Mutating an antibody against a HicB-like antitoxin

The target is a HicB-like antitoxin domain-containing protein from unclassified Betaproteobacteria: MDRPVVSLTAVFLKGKHGGYVGFVEELPNVNSQGQTIDEARDNLQRLAAVVFEEERAQSAELLEGKDVVREQFQVEIPRA

The starting antibody Fv, numbered sequentially along each chain, is: VH: EVQLQQSGPVLVKPGASVKISCKASGYDFTFGPMHWVRQSNGKSLEWIGRILPRDSDTSYKHNFKDKASLTVDKSSSTAYMELHSLTSEDSAVYYCARLMFAYWGQGTTLTVSS VL: QAVVTQESALTTSPGETVTLTCRSSTGAITDDNYLNWVQEKPDHLFTGLIAGTTTRVPGVPARFSGSLIGDKAALTITGAQTEDEAIYFCALRYSKTWVFGGGTKLTVL

Here is the predicted structure of the unmutated complex.
């Protein structure tokens, strides 16, 4: 029911030909664009969610049929 | 933005093999699988399999294991599907898809005719 | 083999709210089935609408929403438009494979 939430850093900058490019600073290969910052933000957030779902699906495939131990853990990530 | 451009339509005789291409752009080609799907005349969509471009790991639906072979060329961001021992029942439109099924190629029509 | 079942056809009118459903033969649909909704328009133009139960693909209009309702998955179009006339497929992941539903033809009159 509740979906986990992770805090990430979005960076937006003007594109060379107008509009905005956005990317996740911690995962810069996750990027998108829009004509406004609001559009770029929405597209980036949706793309990031799809990427996380895809990675979760690949993990589930790897773990199928295996006896696993799960635990929560936290890691400090560098600023910027 | 994510774009998938497929190779053009193909007409072949039964028994032949064909190779369909899907060139990806606008997203890191090495992240996530490329899926392949077909739609036969009047039928629902069938998932064929997927390939992980990072290491060429493949997974196929059981009935396509001997029909399809998936490969990638990372330097050109292109995925390929080779179809073997074609029969008229393989006539369909074939699609590549990415980020699960969020983005689709335009389709490649395959006609197998004697 | 899992079977994914959808309504074969639904009719609605512009401005109406319509809900398409998707059911799994194996039981209740969850986030672990990685529900996708896909739209097919003429001629064989496929676009993704929802990837991962509720997440709208970038660029998809806000009138499209995905959800789980009871044991089923749902695609709701709030304020249907004439250009929404299309065939809609759901896709569900089972272990290492994917199964598509038979598709729902939505007519908007």
């Amino acid at each position: 029911m509740d979906r986990p939430v992770v805090s990430l850093t979005a960076v937006f900058l003007k594109g060379k030909h107008g509009g905005y490019v956005g990317f996740v600073e911690e995962l810069p290969n996750v990027n998108s664009q829009g004509q406004t910052i609001d559009e770029a933000r929405d597209n980036l957030q949706r793309l990031a969610a799809v990427v996380f779902e895809e990675e979760r699906a690949q993990s589930a495939e790897l773990l199928e049929g295996k006896d696993v131990v799960r635990e929560q853990f936290q890691v400090e990530i560098p600023r910027a | 933005e994510v774009q998938l451009q497929q190779s053009g339509p193909v007409l072949v005789k039964p028994g032949a093999s064909v190779k369909i291409s899907c060139k990806a752009s606008g997203y890191d080609f090495t992240f996530g699988p490329m899926h392949w799907v077909r739609q036969s005349n009047g039928k629902s969509l069938e998932w064929i399999g997927r390939i992980l471009p990072r290491d060429s790991d493949t997974s196929y639906k059981h009935n396509f294991k001997d029909k399809a072979s998936l490969t990638v060329d990372k330097s050109s961001s292109t995925a390929y599907m080779e179809l073997h021992s074609l029969t008229s029942e393989d006539s369909a439109v074939y699609y590549c898809a990415r980020l699960m099924f969020a983005y689709w190629g335009q389709g490649t029509t395959l006609t197998v005719s004697s | 083999q899992a079977v994914v079942t959808q309504e074969s056809a639904l009719t609605t009118s512009p401005g109406e709210t319509v809900t398409l459903t998707c059911r799994s033969s194996t039981g209740a649909i969850t986030d672990d089935n990685y529900l996708n909704w896909v739209q097919e328009k003429p001629d064989h133009l496929f676009t993704g609408l929802i990837a991962g139960t509720t997440t709208r693909v970038p660029g998809v209009p806000a009138r499209f929403s995905g959800s789980l309702i009871g044991d089923k998955a749902a695609l709701t179009i709030t304020g249907a438009q004439t250009e929404d006339e299309a065939i809609y497929f759901c896709a569900l992941r089972y272990s290492k494979t994917w199964v598509f539903g038979g598709g729902t033809k939505l007519t908007v009159l």

All structures and outcomes here are computed, with each verdict coming from a predicted interface score and none from an experiment.

The first variant changes heavy Leu52 to Thr and light Tyr34 to Met. The score is about the same, so the starting design stays. Leu52 only grazed target Gln58, and Thr makes no steady contact. Tyr34 hydrogen-bonded to target Arg56 and lay against Arg56 and Ala57. Met gives up the hydrogen bonds but keeps the packing, which may be the more important job here.

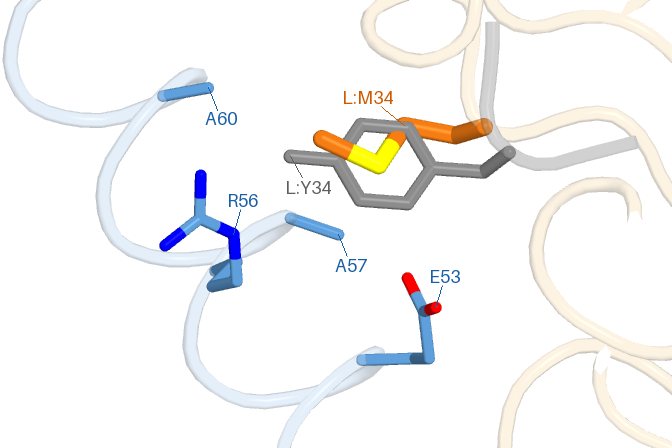
Light Tyr34 to Met near target Glu53, Arg56, Ala57 and Ala60, with the old side chain gray, the new one orange and target residues blue. These views use one predicted model apiece and draw its polar contacts as dashes; the text counts only contacts that most of the models share.

Next come heavy Met100 to Tyr and light Arg56 to Glu. The modelled interface deteriorates, and the pair is dropped. Met100 rested against target Glu53, with its backbone bonded to Glu54, while light Arg56 sat beside target Arg46. The variant cannot be placed reliably on the target, so no new contacts show which mutation is responsible.

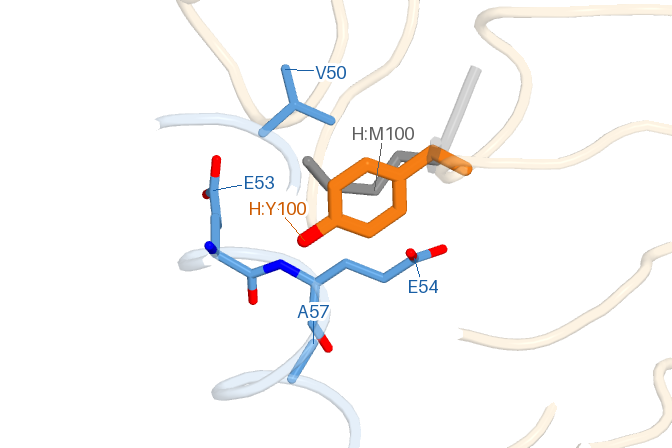
Heavy Met100 to Tyr, with target Val50, Glu53, Glu54 and Ala57.

Light Arg56 to Glu is then tried alone. It is predicted to improve binding and becomes the best design so far. Arg put positive charge beside target Arg46. Glu keeps the packing and replaces that repulsion with a salt bridge, and the backbone of light Val60 also bonds to Arg46. This points to heavy Tyr100 as the previous variant's problem, perhaps because a rigid ring cannot fit where flexible Met does.

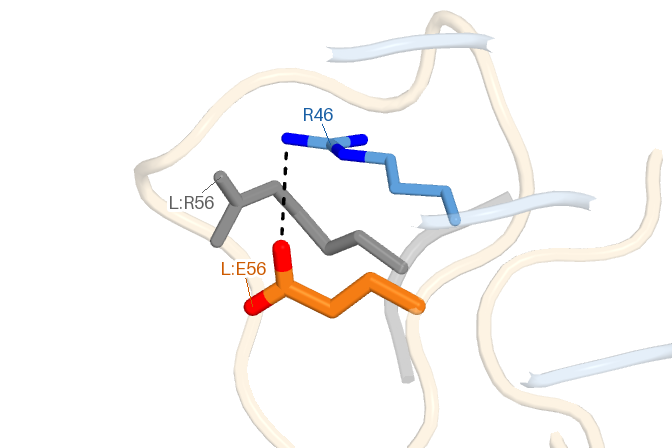
Light Arg56 to Glu, with target Arg46.

With light Val57 to Leu and light Ser95 to Asn, predicted affinity is far lower, and neither is kept. Leu preserves the backbone bond to target Arg46 and reaches Val50, but light Ala51 and Thr55 lose their hold on Val50. Asn gives up Ser's hydrogen bond to target Glu64. The new Leu may displace its neighbours, though either mutation could carry the cost.

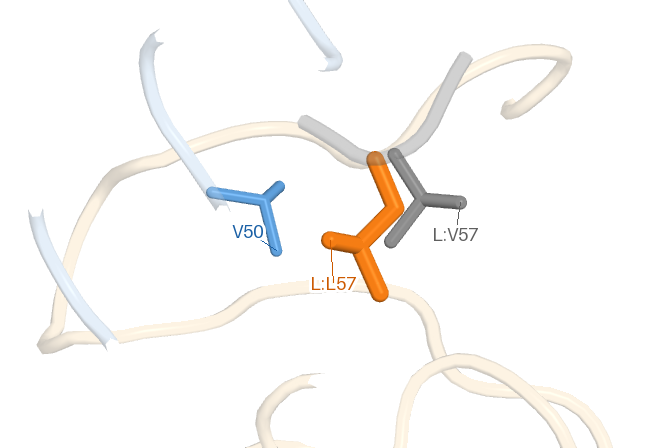
Light Val57 to Leu, with target Val50.

Changing heavy Leu99 to Tyr and light Asp31 to Ala gives a variant that is inferior by the score and is set aside. Tyr extends Leu's contacts with target Val50 and Glu54 to Leu47 and Val51. Ala, however, loses Asp31's backbone bond to target Arg56, which also parts with its salt bridge to light Asp32 and a hydrogen bond to light Tyr34. Added packing may not repay the damage to this polar network.

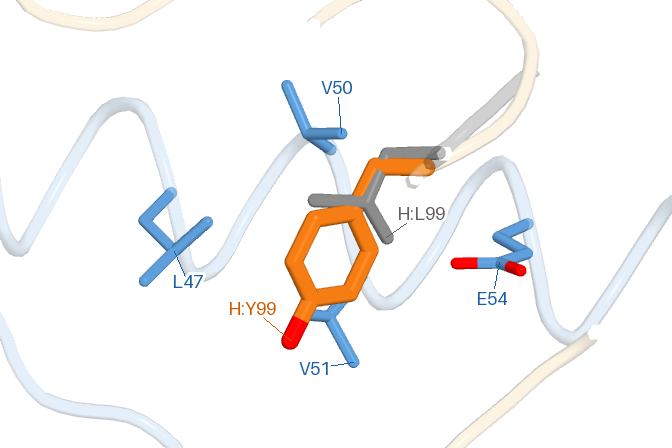
Heavy Leu99 to Tyr, with target Leu47, Val50, Val51 and Glu54.

Heavy Leu99 to Phe, on its own, leaves predicted affinity essentially unchanged and is not adopted. Phe keeps target Val50 and trades Glu54 for Val51, while heavy Met100 loses its backbone bond to Glu54. A ring evidently fits here, so the previous loss more likely came from Tyr's hydroxyl or from light Ala31.

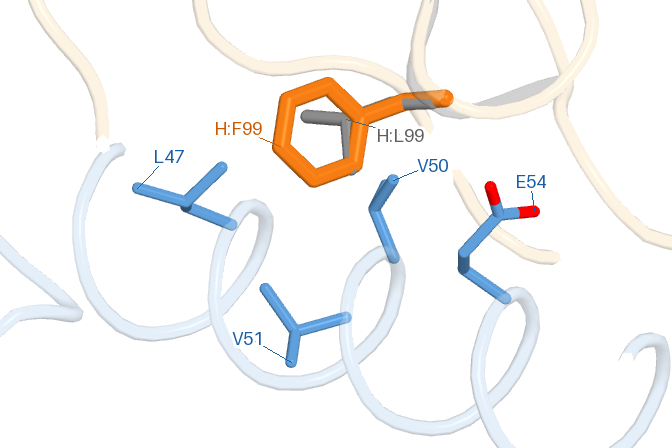
Heavy Leu99 to Phe, with target Leu47, Val50, Val51 and Glu54.

The next variant pairs heavy Met34 to Ile with heavy Met100 to Ala. The modelled interface holds level, and the best design so far stands. Position 34 has no steady target contact either way. Met100 lay against target Glu53 and Glu54, whereas Ala only brushes Glu54, and heavy Phe31 now packs there. Position 100 seems to tolerate shrinking better than added bulk.

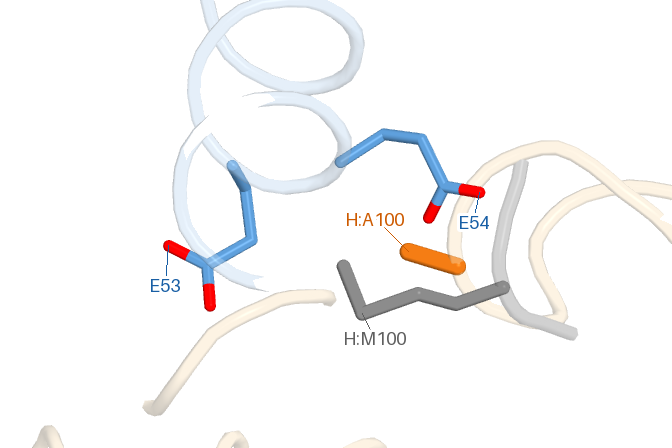
Heavy Met100 to Ala, with target Glu53 and Glu54.

Heavy Asp28 to Asn, together with light Glu56 to Arg, is predicted to impair binding, so both are discarded. Asn still touches target Asn29 but lacks Asp's hydrogen bond. Arg turns the salt bridge with target Arg46 back into a meeting of like charges. Since the opposite swap helped on its own, that reversal is the likelier cause.

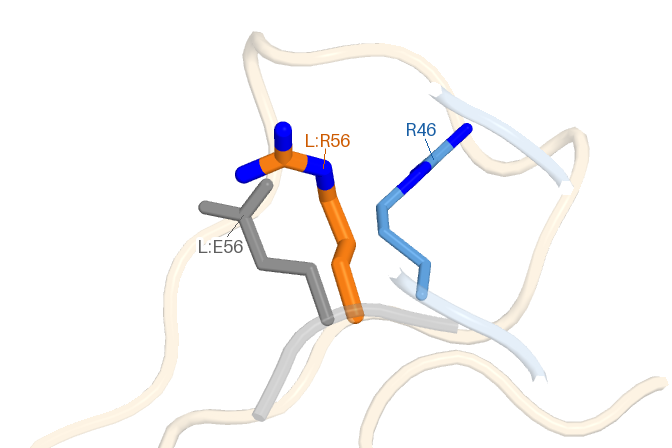
Light Glu56 to Arg, with target Arg46.

Heavy Pro33 to Ser makes no appreciable difference to the score and is not kept. Pro packed against target Glu54 and Gln58. Ser, which unlike Pro has a backbone NH, makes a backbone hydrogen bond to Glu54 instead, and heavy Phe31 moves against that residue. These gains may offset the lost packing.

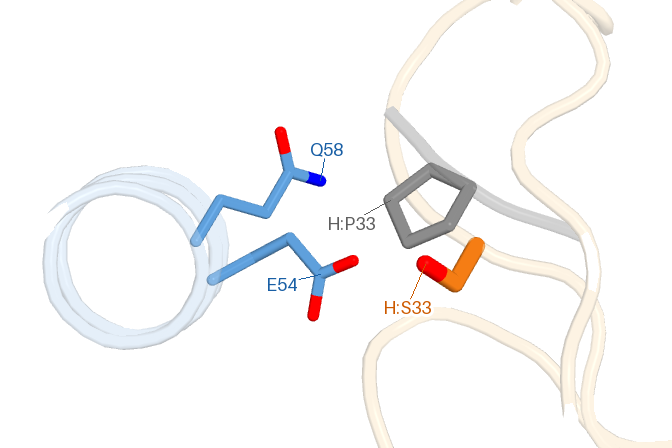
Heavy Pro33 to Ser, with target Glu54 and Gln58.

When light Glu56 to Phe is combined with light Val57 to Asp, the variant is predicted to bind much more weakly and is rejected. Both original residues held target Arg46, Glu by a salt bridge and Val through its backbone. No dependable pose emerges. Phe cannot form a salt bridge, and Asp puts charge in a formerly nonpolar spot, so either could contribute.

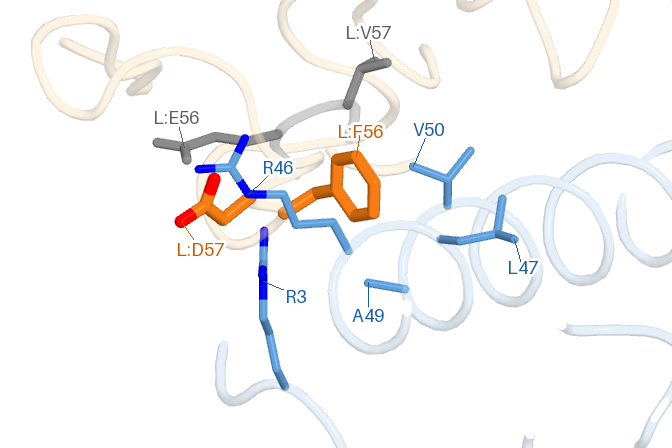
Light Glu56 to Phe and Val57 to Asp, laid onto the earlier design's pose, with target Arg3, Arg46, Leu47, Ala49 and Val50.

Heavy Phe101 to Leu and light Thr55 to Val follow. The modelled interface improves, making this the best design so far. Neither residue at 101 touches the target steadily. Val55 covers target Ala49 and Val50 as Thr did, but with a methyl replacing the hydroxyl, which plausibly suits these nonpolar partners. The credit cannot be divided between the mutations. Heavy Asp28 loses contact with target Asn29, which therefore looks dispensable.

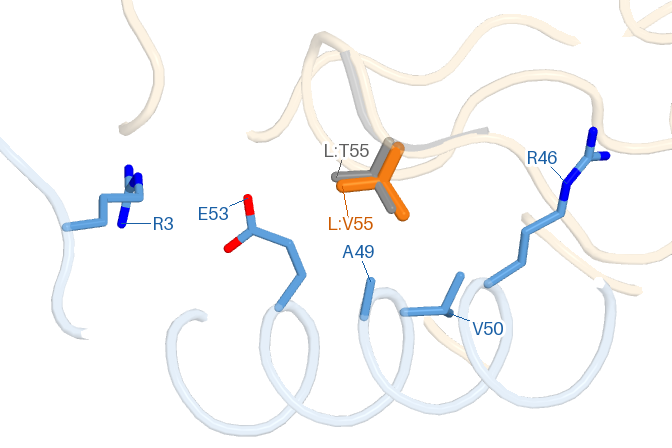
Light Thr55 to Val, with target Arg3, Arg46, Ala49, Val50 and Glu53.

For light Asp32 to Trp with light Pro58 to Ile, predicted affinity is lower, and the pair is dropped. Trp exchanges the salt bridge to target Arg56 for packing on Ala60. Ile keeps Pro's contacts with target Asn43 and Leu47 but loses Arg46, against which light Glu56 also stops packing. The grip on both target arginines loosens, which may explain the decline.

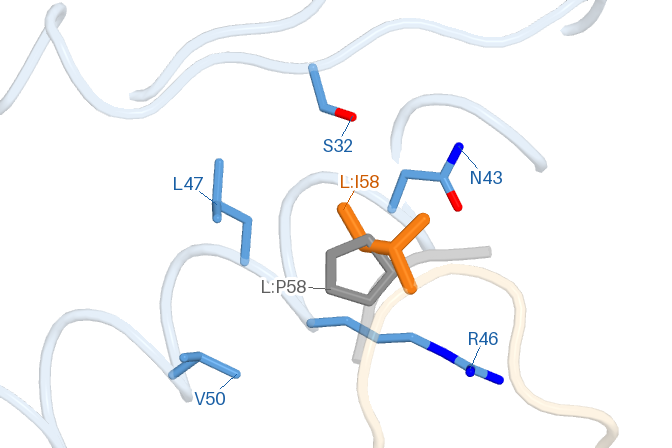
Light Pro58 to Ile, with target Ser32, Asn43, Arg46, Leu47 and Val50.

Light Val57 to Asp, now by itself, is far inferior by the score and is not kept. The backbone bond to target Arg46 survives, but light Ala51 and Val55 come away from Val50, and heavy Tyr27 from Val51. Leu at 57 also came with these light-chain neighbours leaving Val50, so a compact, nonpolar Val may be what holds the loop in shape.

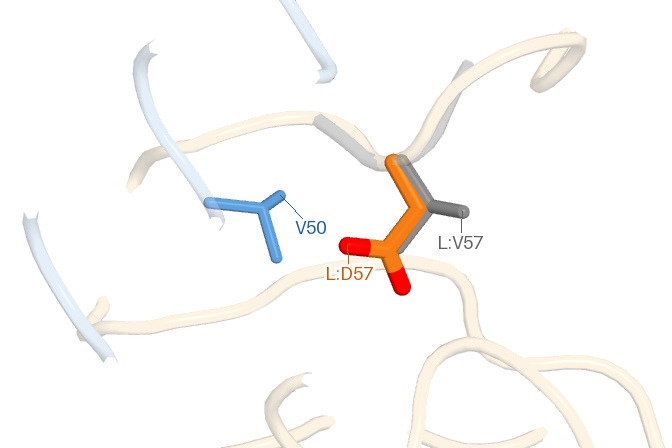
Light Val57 to Asp, with target Val50.

Light Tyr34 to Trp is predicted to bind more weakly, so Tyr stays. Trp still packs on target Arg56 and Ala57, and adds Ala60 and a hydrogen bond to Glu53. Yet Tyr's hydrogen bonds to Arg56 vanish, along with the links from light Asp31 and Asp32 to that arginine. Met lost Tyr's bonds without evident cost, so the bulkier ring's disturbance of its neighbours is the more plausible fault.

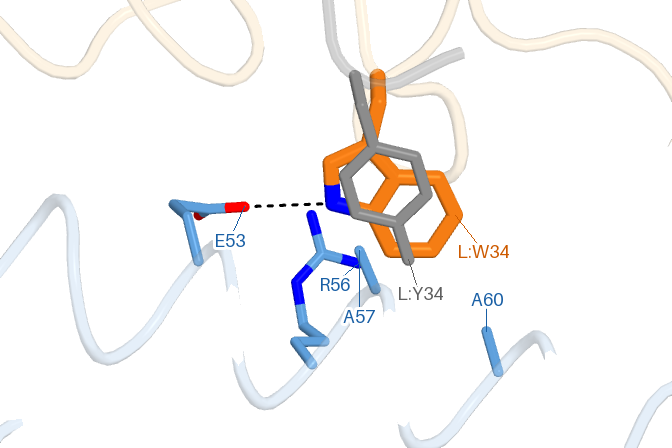
Light Tyr34 to Trp, with target Glu53, Arg56, Ala57 and Ala60.

With heavy Arg50 to Trp and light Gly52 to Tyr, the modelled interface deteriorates sharply, and both are rejected. Arg50 formed a salt bridge with target Glu61, and Gly52 lay just within reach of Glu53. The prediction settles on no trustworthy arrangement. Losing the charge pair or forcing a ring into glycine's small space could each be to blame.

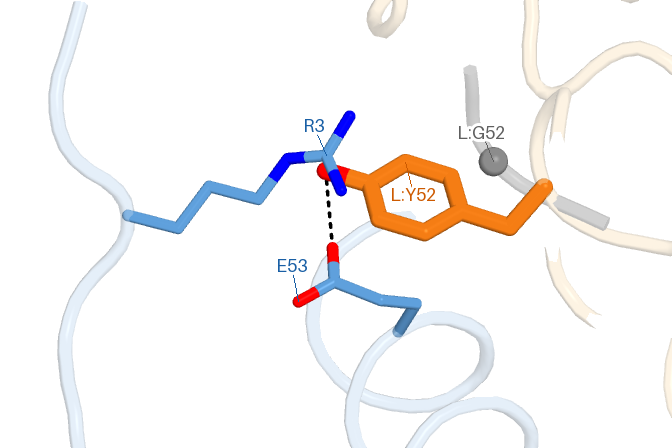
Light Gly52 to Tyr, with target Arg3 and Glu53.

Heavy Tyr27 to Phe is paired with light Leu35 to Ala. Predicted affinity is higher, and this becomes the best design so far. Tyr touched target Val51, while Phe, lacking the hydroxyl, also reaches Leu47, a sensible match to a hydrophobic patch. Position 35 has no steady target contact, but its neighbour light Tyr34 gains a bond to the backbone of target Ala57. An indirect contribution from Ala35 thus remains possible.

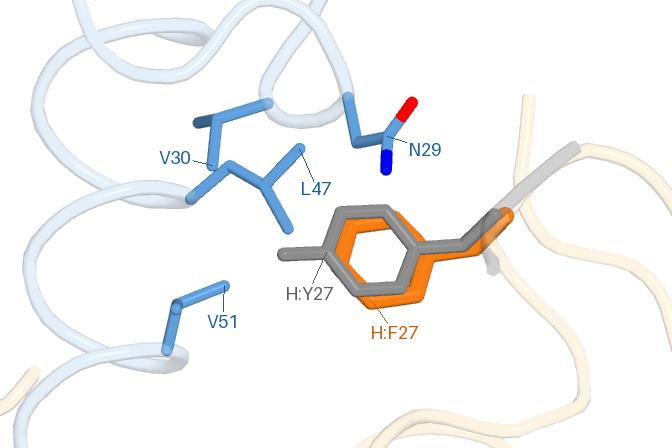
Heavy Tyr27 to Phe, with target Asn29, Val30, Leu47 and Val51.

Heavy Phe27 to Glu with heavy Pro33 to Leu is predicted to impair binding severely, and neither is kept. Glu abandons target Leu47 and Val51. Leu33 keeps Pro's contact with target Glu54 and adds Gln58 and a backbone bond to Glu54, but heavy Phe31 leaves Glu54 and Glu55. Putting charge at a hydrophobic patch is the likelier culprit, although Leu's bulk may share the blame.

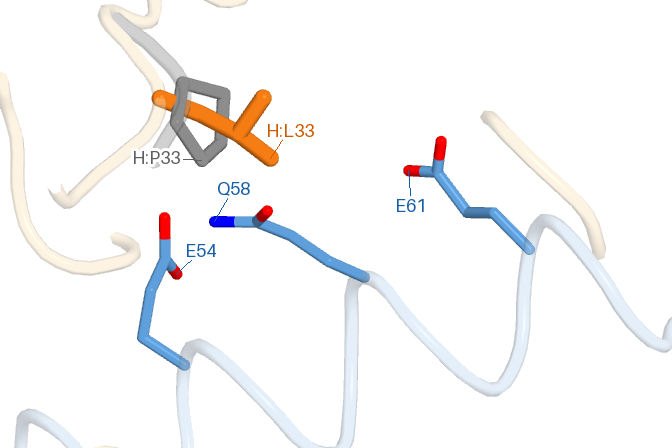
Heavy Pro33 to Leu, with target Glu54, Gln58 and Glu61.

The best design overall carries heavy Tyr27 to Phe and Phe101 to Leu, with light Leu35 to Ala, Thr55 to Val and Arg56 to Glu. It is far superior to the start by the score, though its predicted interface is only moderately confident.

Its sequence is: VH: EVQLQQSGPVLVKPGASVKISCKASGFDFTFGPMHWVRQSNGKSLEWIGRILPRDSDTSYKHNFKDKASLTVDKSSSTAYMELHSLTSEDSAVYYCARLMLAYWGQGTTLTVSS VL: QAVVTQESALTTSPGETVTLTCRSSTGAITDDNYANWVQEKPDHLFTGLIAGTTVEVPGVPARFSGSLIGDKAALTITGAQTEDEAIYFCALRYSKTWVFGGGTKLTVL

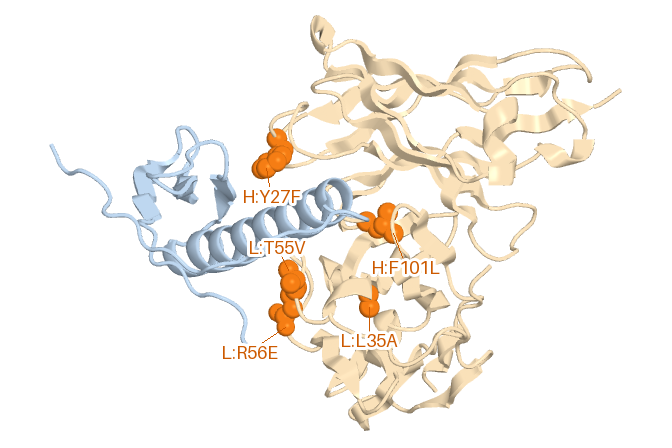
The whole final complex, with the target pale blue, the binder pale orange and side chains that differ from the start as orange spheres.

The predictions favor a binder that follows the target's helical stretch from Asn43 to Glu61, matching its charges and covering its nonpolar patch. The clearest preference is an acid at light 56, opposite target Arg46. Target Leu47, Ala49, Val50 and Val51 appear to want nonpolar partners, such as Phe at heavy 27, Val at light 55 and Pro at light 58, supported by Val at light 57. Further along, the favored design holds target Arg56 with light Asp31, Asp32 and Tyr34, and target Glu61 with heavy Arg50 and light Arg93. Heavy 33, 99 and 100 accept some substitutions without predicted gain.

The predictions argue against positive charge at light 56, Asp at light 57 and Trp at light 34. With less certainty, since they were tested only in pairs, they also disfavor Glu at heavy 27, Leu at light 57 and large rings at heavy 50, heavy 100 or light 52. Extra contacts seem of little use when they loosen the hold on target Arg46, Val50 or Arg56.